User: The target is Cytochrome oxidase subunit II copper A binding domain-containing protein, from the FCB group.

Target sequence: MRSHIRFLLWGLILLGANGCPPALPPGPLRIQITGEEYTWQFRYPGPDGELQTDDDLTKPGEELHLPLGIEVEIELTSRDYIYTFALPHLDLHQVAVPDLTFALAFTPQTSGVFAFVGDQMCGFEHESLNGRVVVESPAAFVDWLAGP

Starting minibinder: GLHESHFKFYEEIADQPGSPEEISELFEEFLEDLKEEAEENGIDPELVEKFIESFKMMYEYLYEQNKNDLEILKKIFRSMIRQAQIFLEELLSQ

Structure prediction before any mutation:
Amino acid sequence: MRSHIRFLLWGLILLGANGCPPALPPGPLRIQITGEEYTWQFRYPGPDGELQTDDDLTKPGEELHLPLGIEVEIELTSRDYIYTFALPHLDLHQVAVPDLTFALAFTPQTSGVFAFVGDQMCGFEHESLNGRVVVESPAAFVDWLAGP
Amino acid sequence: GLHESHFKFYEEIADQPGSPEEISELFEEFLEDLKEEAEENGIDPELVEKFIESFKMMYEYLYEQNKNDLEILKKIFRSMIRQAQIFLEELLSQ
């Protein structure tokens, strides 16, 4: 009886570690995107599948990685200016306003590489506000998040 | 430089509106003053018009999403005042 319980628990751990889709919690993956000095900063939950604000992982704002089939909630804000952030392939956009947080929520349905597009309010183009969206398997996403 | 006292004036009174409609009226007055100041300082009128239109469109977008939350509308207005000041100062420093 005890060996069956240990096998089931051990099997669950191995399945999660071996690229079975949900190393991630079933709730939405919350990603904070912050505009500052004409760049973005992406802040993810920790890599252990625990969503903690204190242990969040900060990634450079050039590539936004997303897990295929997992609901995502982007929480968008700014530390300085008013910016826009858009996902043209989804026809989604939102505004980053200092002292406020607005949301984009969606579930990536197609793996691949897409664009995000940003602008600073007032019509000046800043290439540093544009970048790539990488939608990949949850296992590949977790491996990416755990890296530098 | 620029008439920093005009931006401070709007920042100081941004909390006074008691309704969303009053914020919108104040915002329109701010845009009129901003346009006049930019033109008096010799900024290209075509650039000024694009600037004013961008602010107006952004305000209308944010207003429609937040029109039932007066405190959020006040924060939006304050942020737009600061954004406008920074943009105008940047243009004049070129």

Advisor: Every structure and every effect on binding here comes from computation, not experiment.

User: Tell me whether swapping in M58Y, F87Y and E90H affects how the binder binds the target.

Advisor: It seems to: predicted binding weakens. The binder's Tyr58 keeps methionine's contacts with target Val95 and Met121 and adds Thr84. Tyr87 stays against target Cys122 and Phe124, and His90 now reaches Phe124 too. These added contacts don't explain the decline, and the starting design remains the running best.

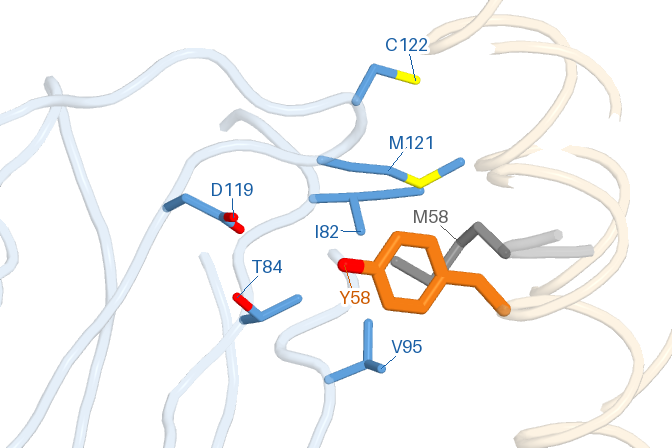
M58Y near target Thr84, Val95 and Met121, with the old side chain gray, the new one orange and target residues blue. Each close-up shows one of several predicted models, with close polar atoms joined by dashes; the discussion ignores those that don't recur across predictions.

User: How would you characterise the impact of F55I, S79A and Q85K on the bound state?

Advisor: The modelled bound state is about as stable as before. Binder Ile55 keeps target Cys122 but loses Met121, which the binder's Gln83 picks up. Ala79 rests on target Ile82, which serine only grazed, and position 85 stays out of steady contact. Losses and gains may cancel, and the swaps aren't kept.

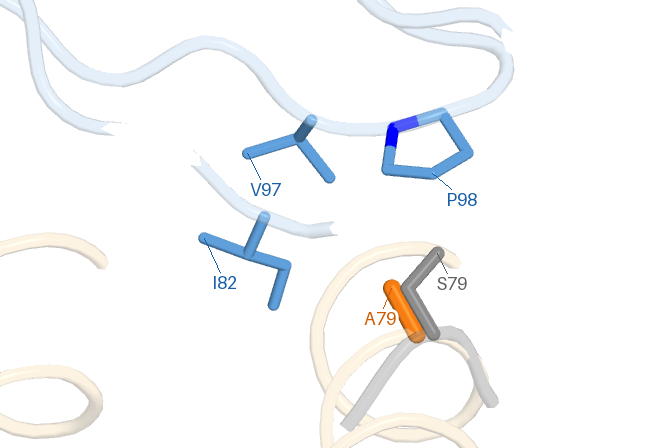
S79A beside target Ile82, Val97 and Pro98.

User: If F55W, L62I and I86F were the only differences from the running best, would binding remain the same?

Advisor: No, it is predicted to decrease. Binder Leu62 touches target Val95, Val97 and Phe102, whereas isoleucine reaches only Val95. Trp55 hydrogen-bonds to the target's Met121 backbone but gives up Cys122, and Phe86 stays on target Tyr81. Thinner hydrophobic packing may be the cost, though no swap can be blamed alone.

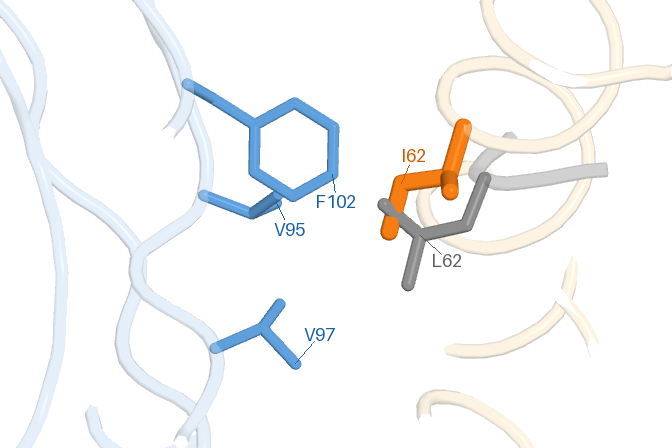
L62I with target Val95, Val97 and Phe102.

User: What happens to binding when the binder carries L62M, I72T and S79Y?

Advisor: Predicted binding deteriorates sharply. In the running best, Leu62 lies on the target's Val95 patch, Ile72 meets target Leu100, and Ser79 skims target Ile82, Val97 and Pro98. A bulky tyrosine might crowd that spot, but this mutant can't be placed reliably, so its contacts are unknown.

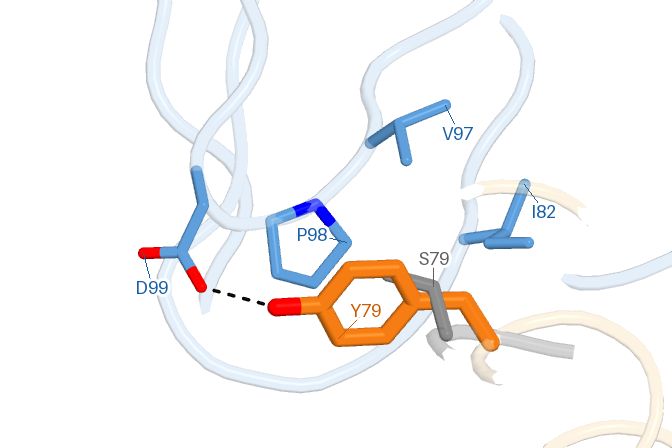
S79Y near target Ile82, Val97, Pro98 and Asp99.

User: Real talk, are M58I, Y61H and L62F bad news for binding?

Advisor: Yes, predicted binding suffers badly. The original residues, all on binder helix 3, converge on target Val95. Reshaping them together may spoil the fit against that strand, although there is no trustworthy bound arrangement to check.

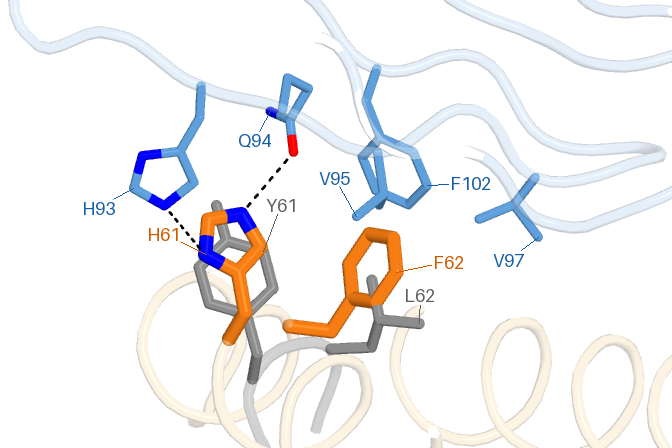
L62F and Y61H by target His93, Val95, Val97 and Phe102.

User: How would you describe the impact of Q83N on binding?

Advisor: Negative, the prediction says. Gln83, on binder helix 4, lies against target Tyr81 and Ile82 and hydrogen-bonds to the Ile82 backbone. Asparagine keeps the bond but trades Tyr81 for Met121, while binder Phe51 loses target Cys122. The shorter side chain may shift the binder to preserve that bond.

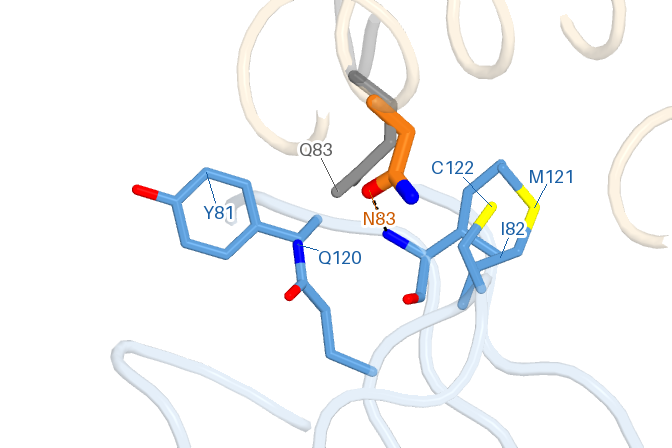
Q83N with target Tyr81, Ile82 and Met121.

User: Tell me whether S54F affects binding.

Advisor: It seems to: computed binding weakens. Ser54, on binder helix 3, only brushes target Met121, while phenylalanine settles against it. The contacts don't account for the loss, though the ring may be too bulky here.

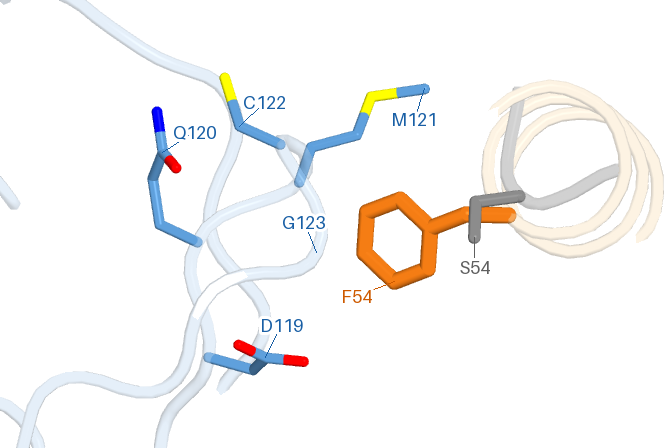
S54F near target Gln120, Met121 and Cys122.

User: How would you characterise the impact of Q83I on the bound state?

Advisor: It is predicted to be strongly destabilised, with no dependable placement of the binder. Isoleucine's side chain can't make glutamine's hydrogen bond to the target's Ile82 backbone. Since asparagine keeps that bond and costs less, both the amide and its reach probably matter.

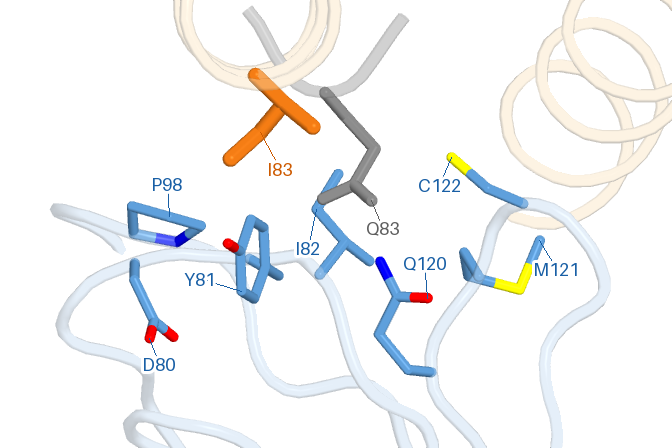
Q83I among target Tyr81, Ile82, Gln120 and Met121.

User: If N66M, S79H and F87T were the only differences from the running best, would binding remain the same?

Advisor: No, it would be expected to decrease. Binder Met66 retains target Phe102, Thr87 retains target Cys122 and Phe124, and His79 presses on target Ile82 and Pro98, which serine hardly reached. Elsewhere, binder Lys75 and Met80 lose target Leu100 and Met121 respectively, which may outweigh new hydrogen bonds to target Gln94 and Tyr38.

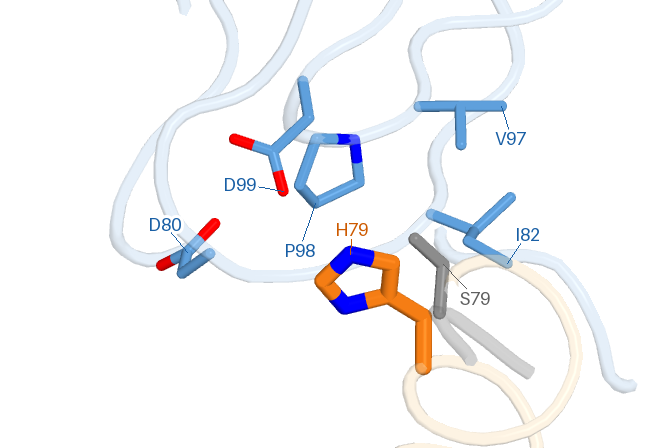
S79H beside target Ile82, Val97 and Pro98.

User: What happens to binding when the binder carries L62Q?

Advisor: It deteriorates greatly in the prediction, and no convincing complex emerges. Binder Leu62 sits against target Val95, Val97 and Phe102. Burying a polar amide there probably strips it of water without supplying hydrogen-bond partners.

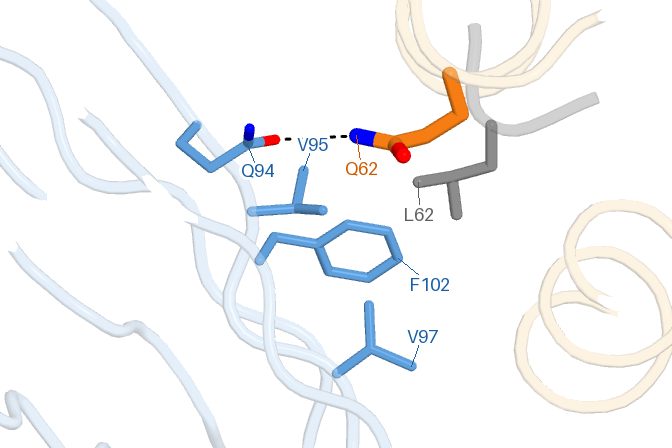
L62Q with target Gln94, Val95, Val97 and Phe102.

User: Real talk, is Y61F bad news for binding?

Advisor: No, good news: predicted binding rises, and this mutant becomes the running best. Without its hydroxyl, the binder's ring still lies on target His93 and Val95, and binder Ile76 gains target Phe102. A plain hydrophobic ring may seat better against this strand.

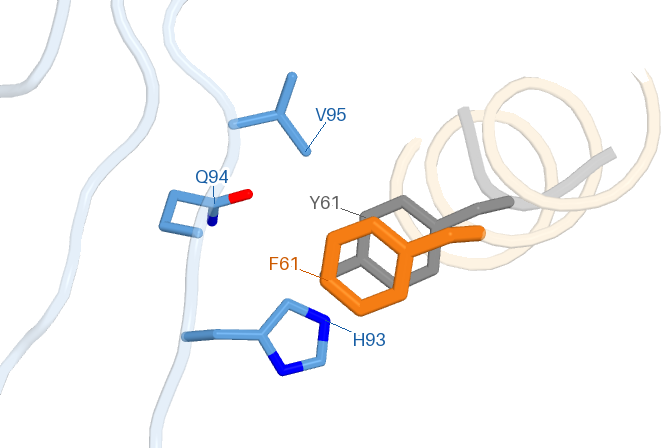
Y61F against target His93, Gln94 and Val95.

User: How would you describe the impact of adding L62M?

Advisor: Negative, by the prediction. Binder Leu62 now contacts target Val95 and Phe102, and methionine holds only Val95. Being hydrophobic seems insufficient here, with leucine's branched shape probably filling the space better.

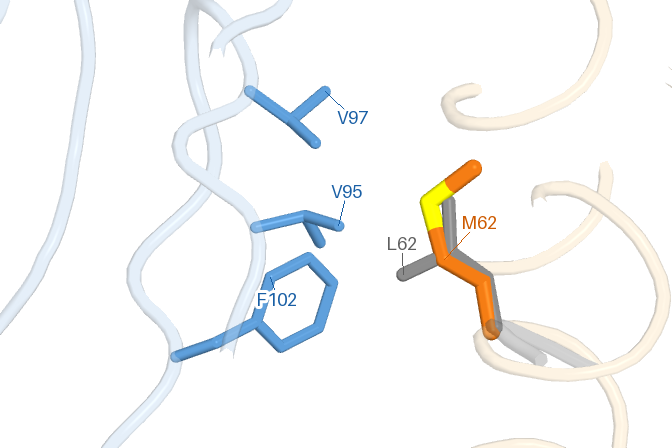
L62M near target Val95, Val97 and Phe102.

User: Tell me whether S5E, S54D and F87L affect binding.

Advisor: They seem to: predicted binding improves, so they join Y61F in the running best. Binder Phe87 touched just target Cys122 in the previous best, whereas Leu87 also reaches Gln120, Met121 and Phe124. Asp54 firms up serine's faint contact with target Cys122, and position 5 makes no lasting contact. The binder's Gln83 adds a hydrogen bond to the target's Gln120 backbone, and its Glu90 and Leu91 meet target Phe124, though its Met80 leaves Met121. Leucine may let this target loop nestle closer, but no swap earns the credit alone.

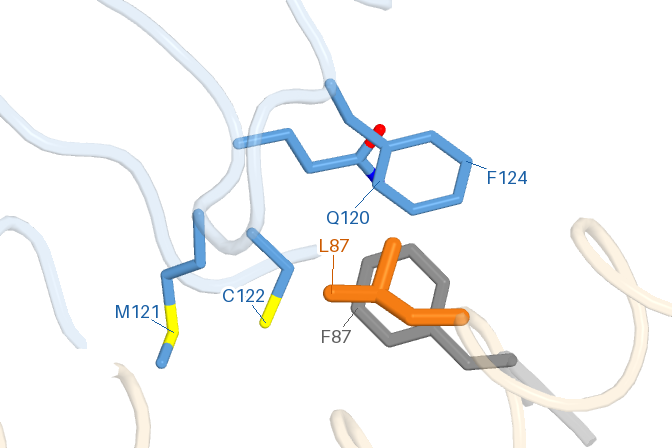
F87L with target Gln120, Met121, Cys122 and Phe124.

User: How would you characterise the impact of Q65N, K75E and L91I on the bound state?

Advisor: The modelled bound state is destabilised. Shortening binder Gln65 removes its hydrogen bond to target Gln94. Glu75 still touches target Leu100 but brings a negative charge near Asp99, while Ile91 keeps target Phe124. Binder Gln83 also loses its bond to target Gln120. Repulsion and lost bonds could both contribute.

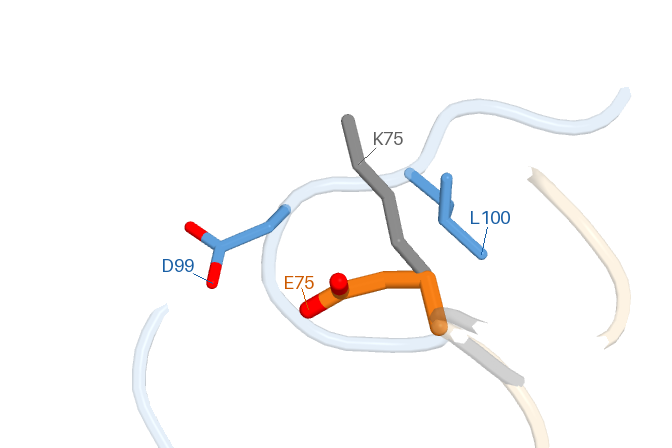
K75E beside target Asp99 and Leu100.

User: If M58Y, K75Y and L87E were the only differences from the running best, would binding remain the same?

Advisor: No, it is predicted to fall. Binder Tyr58 exchanges target Val95 for Thr84, and Glu87 hydrogen-bonds to target Gln120 and Cys122 but abandons Met121 and Phe124. Tyr75 adds hydrogen bonds to target Pro98 and Asp99. The polar gains apparently don't repay the lost hydrophobic packing.

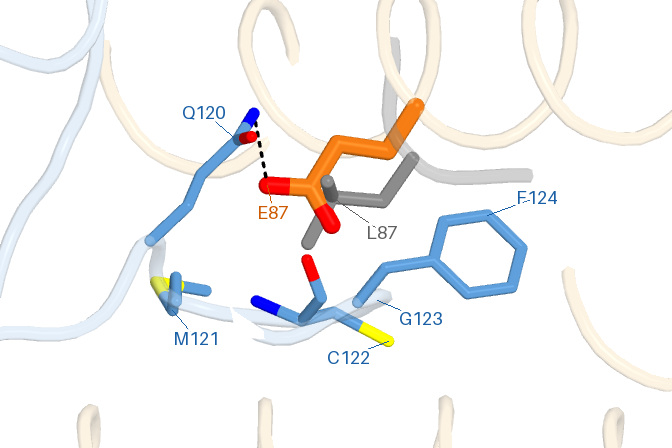
L87E by target Gln120, Met121, Cys122 and Phe124.

User: What happens to binding when the binder carries F55M, I72T and S79A?

Advisor: Predicted binding stays about level, so the running best stands. Binder Met55 preserves the contacts with target Met121 and Cys122, Thr72 those with target Leu100 and Phe102, and Ala79 settles on target Ile82. That tolerance suggests I72T wasn't the main problem when combined with L62M and S79Y.

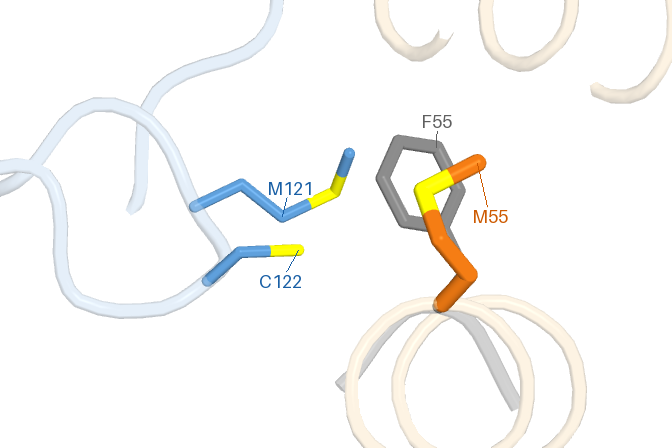
F55M against target Met121 and Cys122.

User: Real talk, is M58I bad news for binding?

Advisor: No, the prediction is roughly neutral, and the swap isn't kept. Like methionine, isoleucine spans target Val95 and Met121. Binder Met80 regains Met121, perhaps offsetting the contacts that binder Gln83 and Leu87 lose on that target loop.

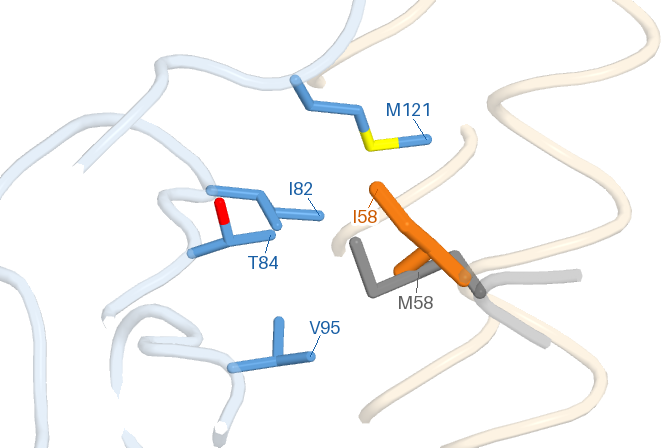
M58I with target Ile82, Thr84, Val95 and Met121.

User: How would you describe the impact of F55T, L62F and N66H on binding?

Advisor: Strongly negative, according to the prediction. Binder Thr55 loses phenylalanine's hold on target Met121 and Cys122. Phe62 leaves target Phe102 and spreads to Ile82, Val97 and Met121, while His66 stays on Phe102. Binder Phe51, Met58 and Phe61 also lose or change partners, suggesting that helix 3 is displaced.

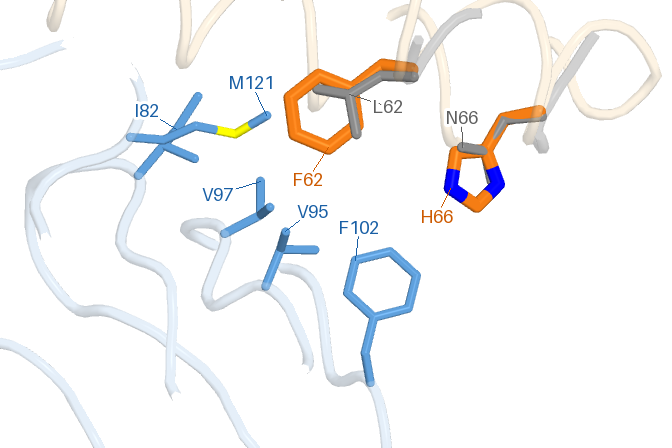
L62F and N66H near target Val95, Phe102 and Met121, with the old binder laid onto the new pose.

User: Which design is best overall?

Advisor: The mutant carrying S5E, S54D, Y61F and F87L. It is predicted to bind far better than the start, with a confidently modelled interface.

Its sequence: GLHEEHFKFYEEIADQPGSPEEISELFEEFLEDLKEEAEENGIDPELVEKFIEDFKMMYEFLYEQNKNDLEILKKIFRSMIRQAQILLEELLSQ

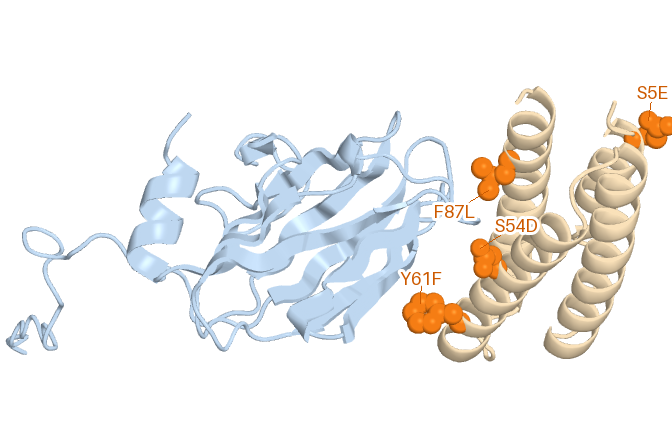
The final complex, with the target pale blue, the binder pale orange and side chains that differ from the start as orange spheres.

User: What does this target want from a binder?

Advisor: The predictions favor closely fitted hydrophobic side chains on binder helices 3 and 4. Phe61 and Leu62 cover the target strands around Val95, while Phe51, Phe55, Met58 and Leu87 hold the target loop around Met121 and Cys122. Ile72, Ile76, Ile86 and Leu91 extend the binder's cover over target Leu100, Phe102, Tyr81 and Phe124. There is some latitude in the binder for methionine at 55, isoleucine at 58 and threonine at 72.

Among polar binder residues, they favor Gln83 for reaching the target backbone and, less certainly, Gln65 for bonding to target Gln94. They disfavor replacing the binder's Leu62 or Gln83, or putting phenylalanine at 54. On the weaker evidence of combined swaps, they also discourage rings at binder position 79, tyrosine at 58, polar residues at 87, and a negative charge at 75 beside target Asp99.